Client: My target is 4-carboxymuconolactone decarboxylase from Alphaproteobacteria. How does the starting design, an 80-residue minibinder, sit on it?

Target sequence: MSRLDFDENAFFQAGKEVWFEMRGPAVAQKAMDEAAQHEMTRDLRQFLFEHCFGAVWNRPGLERVTRSTITISVLTALGRTEELKSHIRMGLNNGLTREELKEIFLHVGVYAGVPTAVAAVRAAMEVFAELDKPAG

Starting design: SGAFAGVDFDDEDDVEALLDVLTGFVKAIKAGEEPTEEQQDAFDVFAEYYIENPDDASLTRELEVIYNIGKNYNIYKESQ

Folding the sequences together gives this model.
Amino acid sequence: MSRLDFDENAFFQAGKEVWFEMRGPAVAQKAMDEAAQHEMTRDLRQFLFEHCFGAVWNRPGLERVTRSTITISVLTALGRTEELKSHIRMGLNNGLTREELKEIFLHVGVYAGVPTAVAAVRAAMEVFAELDKPAG
Amino acid sequence: SGAFAGVDFDDEDDVEALLDVLTGFVKAIKAGEEPTEEQQDAFDVFAEYYIENPDDASLTRELEVIYNIGKNYNIYKESQ
Repeated sequence: MSRLDFDENAFFQAGKEVWFEMRGPAVAQKAMDEAAQHEMTRDLRQFLFEHCFGAVWNRPGLERVTRSTITISVLTALGRTEELKSHIRMGLNNGLTREELKEIFLHVGVYAGVPTAVAAVRAAMEVFAELDKPAG
Repeated sequence: SGAFAGVDFDDEDDVEALLDVLTGFVKAIKAGEEPTEEQQDAFDVFAEYYIENPDDASLTRELEVIYNIGKNYNIYKESQ
């Protein structure tokens, strides 16, 4: 029904900018509007913008593509398939190639077990299949 | 289809001209702006070539990244 407000402090604004750039502004705005409909999702999005994207992703010490590599590796090891697909899309937007994703999954598989690599490859192939659909 | 229908992917000048427009396409998307018709047409021609010729040596790392960004954009645009 009614849209709840965010606290648009400086950390929130910095995190919003980072995430919008990585996700794509149109998709990001839709997700923001959906989150604003409920206190639980609004508060989670507020927390993520302040603490994940504003406080960590926005730090200059690693390139965004490197941060994507780390994030994708952790999500692969944890088996978080839906979040992994989202970060594969953002990693590609941040400049990862499909060959690099393959190398990431192989590397994680050595340390976290082959089944985690198998699941990650399947998730990535789903994302690639979606991207490679012909126009129209 | 549009200004780029006759692009010769073996011609360095054609590829360079296409890349310039594709760079603008990506910049527009990242800025939250709607790409121009020329930018969208350039991407559509390029994406069709990329899908049909995935092993072409002229398709650099930079072009793959552009392909992925534009396809992500087009998918989300269609879902709105």

Consultant: The structures, and the effect of each mutation, come from computational prediction rather than measurement. The binder lays its third helix across several target helices and a loop. At one end, binder R61 forms a salt bridge with target E100. In the middle, binder N68 and N72 hydrogen-bond to target R98 and N93, respectively. Farther along, binder I75 rests on target E130 and L131, and binder Y76 on target V27. Each mutant is compared with the parent, the best design so far.

Client: What does E64H do in the binder's third helix?

Consultant: It is predicted to be neutral, so the parent stays. Binder E64 lies against target T97 and hydrogen-bonds to the backbone of target R98, while histidine finds no steady partner. Other contacts come and go, but the glutamate's own interactions seem dispensable.

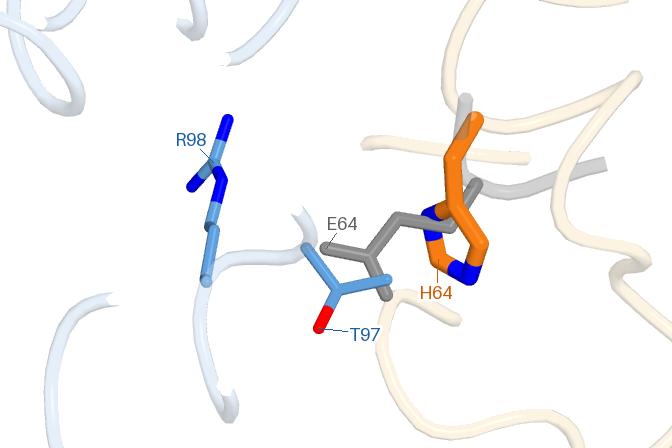
Binder E64H beside target T97 and R98, with the old side chain gray, the new one orange and target residues blue. Throughout, dashed lines are the polar contacts of just the one model drawn; only those that persist from model to model count as bonds in the text.

Client: And I29L, K30F and E64W together?

Consultant: That combination is predicted to be harmful and is dropped. In the parent, binder I29 and K30, on the first helix, only graze target P25, with that lysine also brushing target N93. The mutant has no reliable placement on the target, and no single mutation can be blamed.

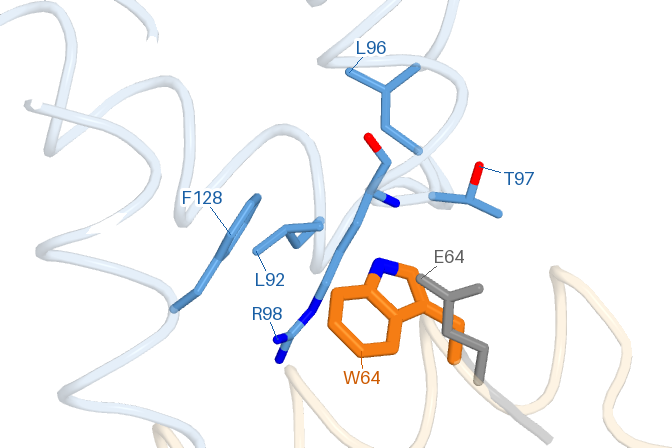
Binder E64W, overlaid on the parent's pose, with target L92, T97 and R98.

Client: What about N72F?

Consultant: The prediction is deleterious, and the parent stands. Binder N72 hydrogen-bonds to target N93 and touches target L131. Phenylalanine adds bulk and cannot make that bond, which may be why no convincing complex emerges.

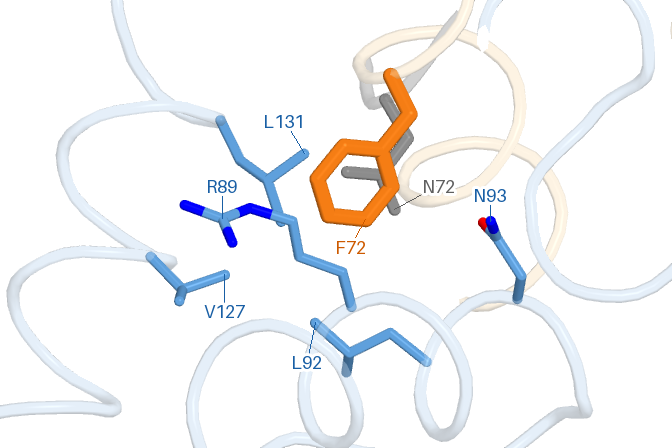
Binder N72F among target R89, N93 and L131.

Client: How do I69L, N72Q and Y76F fare together?

Consultant: They are predicted to be highly beneficial, and this mutant becomes the parent. Binder Q72 keeps the bond to target N93 and, being longer, also lies against target R89 and hydrogen-bonds to its backbone. Binder F76 covers target A26, V27 and K30, where tyrosine met only V27. Binder L69 touches target N93 less than isoleucine did. Elsewhere, binder I51 gains contact with target D132, and binder Q80 bonds to target K30. Longer polar reach and broader nonpolar packing are plausible reasons, but the three mutations share the credit.

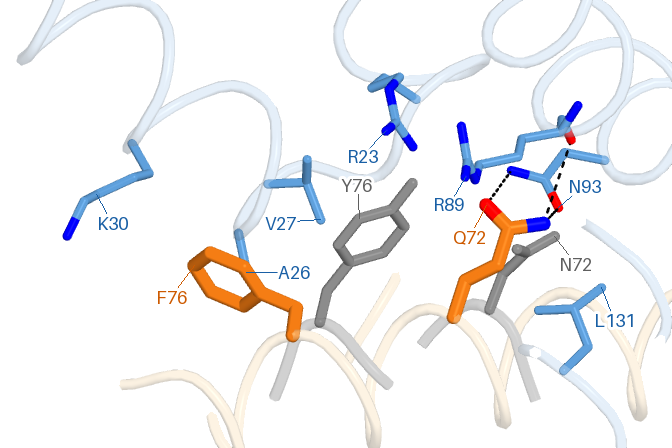
Binder N72Q and Y76F with target A26, V27, K30, R89, N93 and L131.

Client: What happens with Q72F?

Consultant: It is predicted to be very harmful, so glutamine stays. The ring can replace neither hydrogen bond, to target N93 or the R89 backbone, and the binder's placement becomes uncertain. Phenylalanine has now fared poorly against both amides, suggesting that this site prefers a hydrogen-bonding side chain.

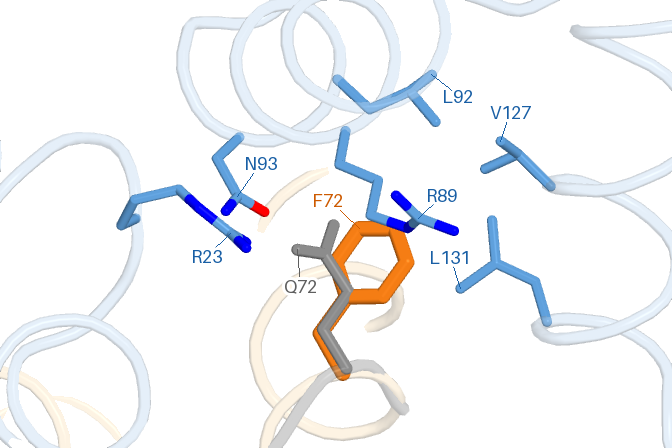
Binder Q72F near target R89, N93 and L131.

Client: And I51Y, in the binder's second helix?

Consultant: This one is predicted to be deleterious and is not kept. Tyrosine rests on target D132 just as isoleucine does, and binder K71 gains a contact there too. The contacts do not explain the decline.

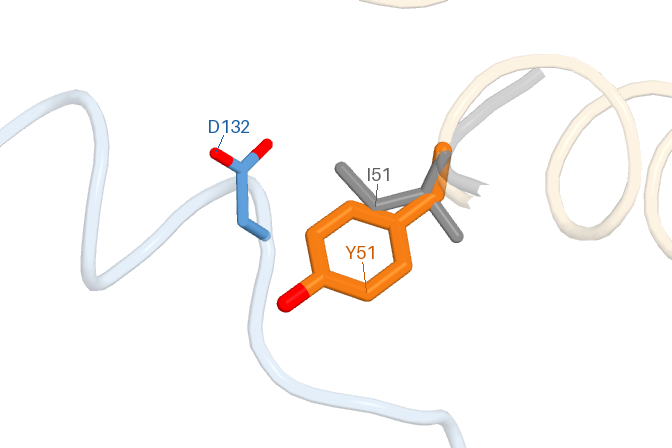
Binder I51Y next to target D132.

Client: What does I75A do?

Consultant: It is predicted to be strongly deleterious, so isoleucine remains. Alanine is probably too short to reach target E130 and L131, and it makes no lasting contact. Binder K71 also loses its bond to the target L131 backbone, and binder Q80 its bond to target K30, so isoleucine may steady this whole end of the interface.

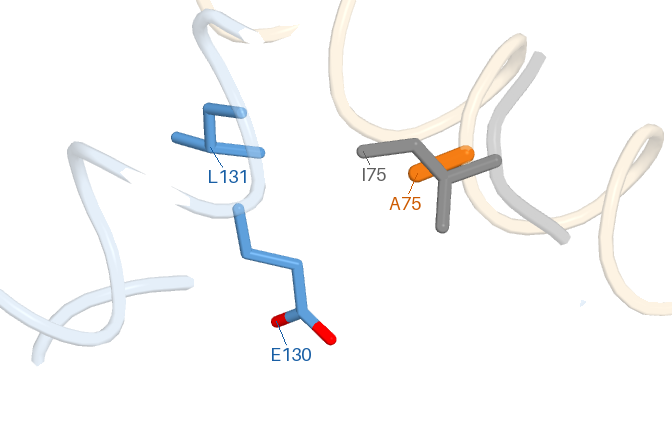
Binder I75A facing target E130 and L131.

Client: What about K30L on the binder?

Consultant: The prediction is very harmful, and the parent is unchanged. The lysine only skims target P25, yet the leucine mutant has no dependable pose. So faint a contact does not account for the loss.

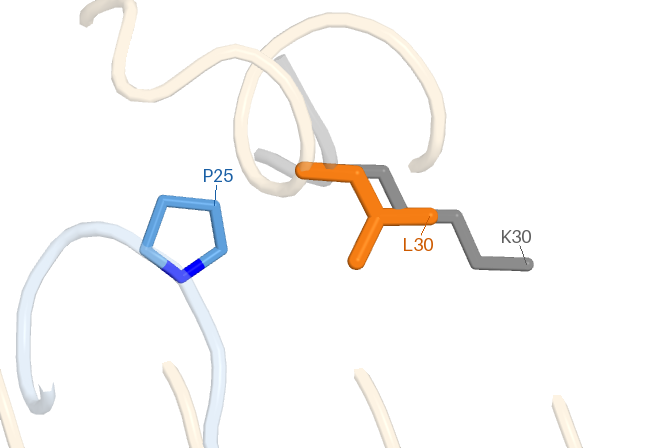
Binder K30L, superimposed on the parent's pose, near target P25.

Client: And I75L?

Consultant: That is predicted to be highly deleterious, and it is set aside. Leucine matches isoleucine in size and greasiness but branches farther from the backbone, and the mutant cannot be placed with confidence. Together with the alanine result, this suggests that packing on target E130 and L131 depends on shape as well as size.

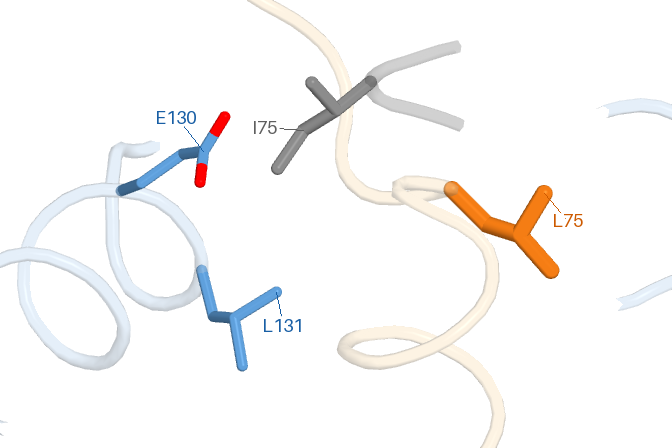
Binder I75L, overlaid on the parent's pose, with target E130 and L131.

Client: How about L69Y, Q72E and Y73H?

Consultant: Together they are predicted to be very harmful, and none is kept. They enlarge binder residue 69 beside target N93, remove the amide that donates a hydrogen bond to the target R89 backbone, and shrink the ring lying on target A26. No reliable complex appears, and their effects cannot be separated.

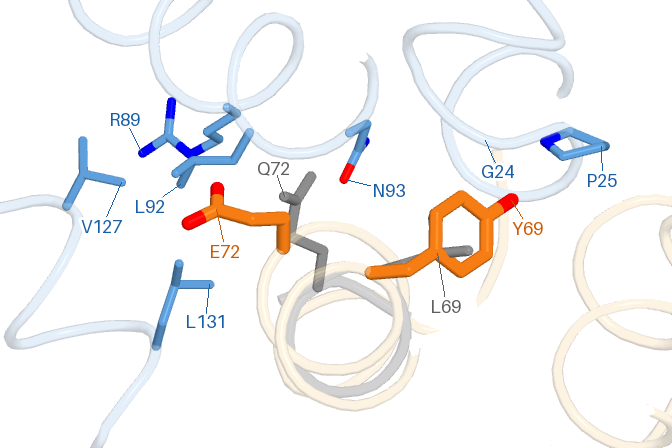
Binder Q72E and L69Y, laid onto the parent's pose, near target G24, R89, N93 and L131.

Client: What comes of R61A?

Consultant: A strongly deleterious effect is predicted, so arginine stays. Binder R61 pairs with target E100, hydrogen-bonds to the target G95 backbone and lies along target T97. Alanine has neither the charge nor the reach, and the pose becomes uncertain, suggesting that arginine anchors this end.

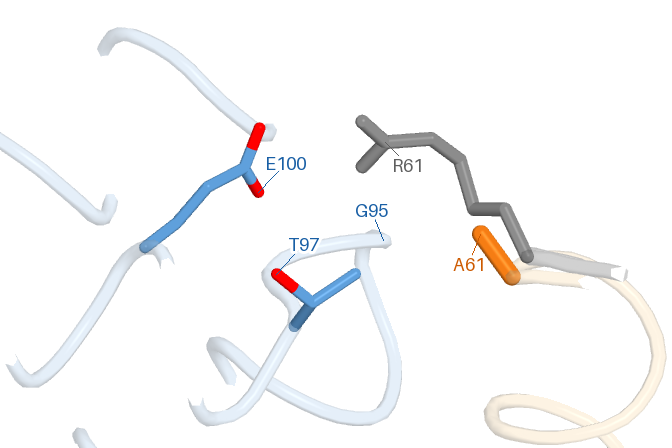
Binder R61A with target G95, T97 and E100.

Client: And I51E?

Consultant: It is predicted to be very harmful and is discarded. A carboxylate replaces the nonpolar side chain resting on target D132. Repulsion between the two acids is plausible, though there is no trustworthy pose to confirm it, and charge cannot explain the milder loss with tyrosine.

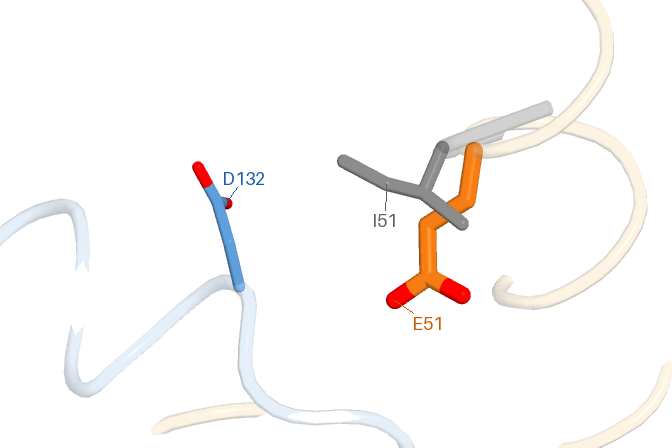
Binder I51E beside target D132.

Client: What about N68K, K71G and Q72I?

Consultant: The trio is predicted to be highly deleterious, leaving the parent in place. In the parent, binder N68 hydrogen-bonds to target R98, binder K71 to the backbone of target L131 and K133, and binder Q72 to target R89 and N93. All three are replaced, glycine may also loosen the helix, and no clear docking remains. Any of these could contribute.

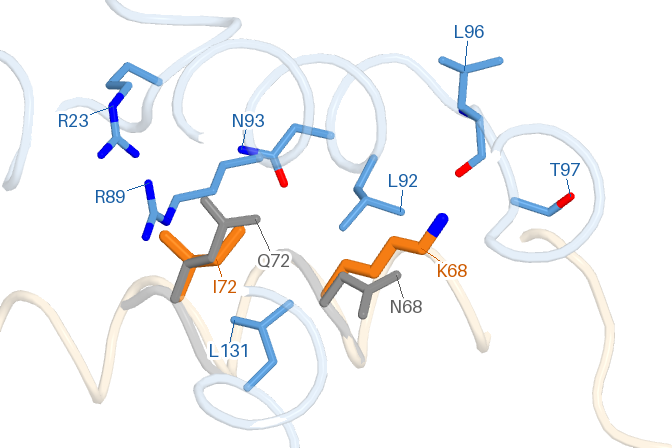
Binder Q72I and N68K, superimposed on the parent's pose, with target R89, L92, N93 and L131.

Client: What does Q80N do at the binder's tail?

Consultant: The prediction is harmful, so glutamine is retained. The shorter amide still hydrogen-bonds to target K30 and even packs against it, so the contacts offer no explanation.

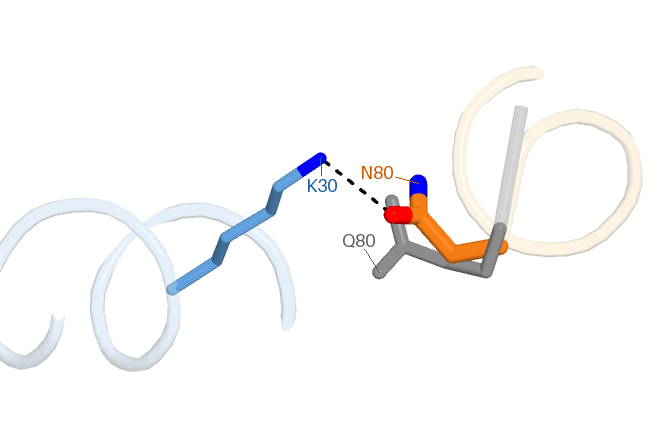
Binder Q80N near target K30.

Client: And E64Y, L69F and Q72E together?

Consultant: They are predicted to be deleterious and are not carried forward. Binder E72 forms a salt bridge with target R89 but gives up glutamine's bonds to that residue's backbone and to target N93. Binder F69 reaches target G24 and N93, while binder Y64 keeps the contact with target T97 but loses the bond to target R98, as does binder N68. The new contacts apparently do not repay the losses, though no mutation is isolated.

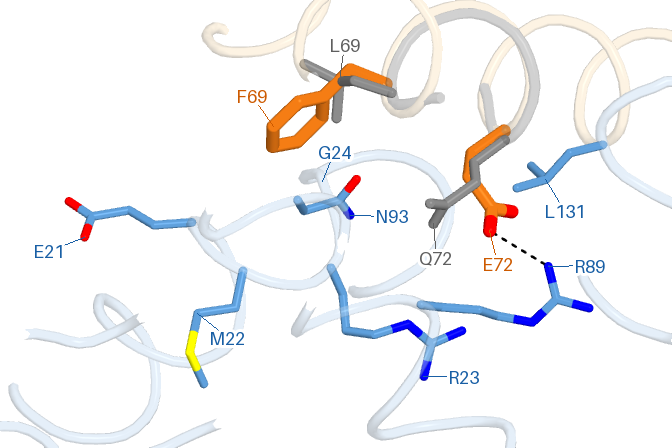
Binder Q72E and L69F among target R23, G24, R89, N93 and L131.

Client: What about Y67F?

Consultant: It is predicted to be helpful, giving a new parent. Without its hydroxyl, the ring gives up a hydrogen bond to target D132 and settles on target L131. Binder V65 and L69 now pack against target N93, while binder V65 leaves target G95 and binder E64 and N68 lose their bonds to target R98. Nonpolar packing here seems to be worth more than those hydrogen bonds.

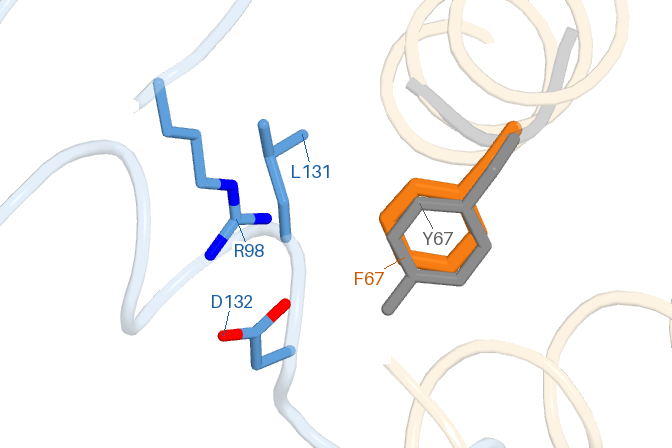
Binder Y67F with target R98, L131 and D132.

Client: And F76M?

Consultant: Methionine is predicted to be very harmful there, so phenylalanine stays. It still meets target A26 and V27 but misses target K30, which also loses its bond to binder Q80. Binder E64 regains its bond to target R98, without making up the difference. A broad, rigid ring probably covers this surface better than a flexible chain.

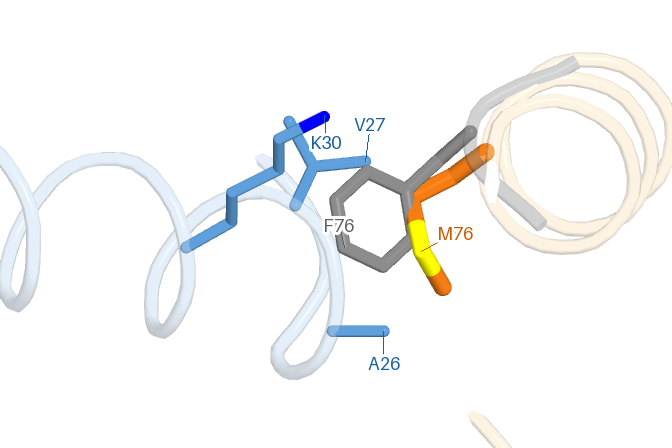
Binder F76M against target A26, V27 and K30.

Client: What does E64K do?

Consultant: It is predicted to be beneficial, and it is carried forward. Lysine touches target T97 more lightly than glutamate did, and the backbone of binder L69 gains a hydrogen bond to target N93. Reversing the charge might suit nearby target E100, but no such salt bridge appears, so the contacts explain the gain only partly.

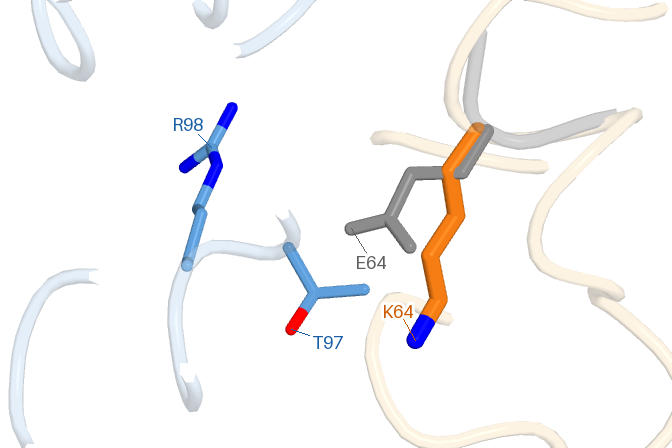
Binder E64K near target T97 and R98.

Client: Which design comes out best overall?

Consultant: The one carrying E64K, Y67F, I69L, N72Q and Y76F. It is predicted to be far better than the start, with a confidently modelled interface.

Final design: SGAFAGVDFDDEDDVEALLDVLTGFVKAIKAGEEPTEEQQDAFDVFAEYYIENPDDASLTRELKVIFNLGKQYNIFKESQ

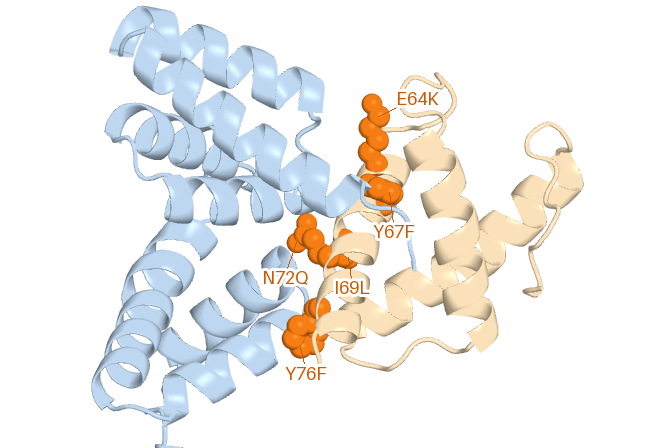
The final complex, with the target pale blue, the binder pale orange and the side chains that differ from the start as orange spheres.

Client: So what does this target want from a binder?

Consultant: The predictions favor a helix with polar anchors and closely fitted nonpolar side chains. At binder position 61, they favor arginine, reaching target E100 and the G95 backbone. At 72 they favor glutamine, whose amide bonds to target R23, N93 and the R89 backbone in the final model. The favored packing comes from phenylalanine at 67 on target L131, isoleucine at 75 on target E130 and L131, and phenylalanine at 76 across target A26, V27 and K30.

Around the edges, they favor binder I51, K30, K64 and Q80, for reasons the contacts leave unclear. They disfavor removing the arginine at 61, phenylalanine at 72, shrinking or reshaping 75, methionine at 76, and glutamate or tyrosine at 51. An added contact does not by itself improve predicted binding, and a hydrogen bond can be worth trading for better packing.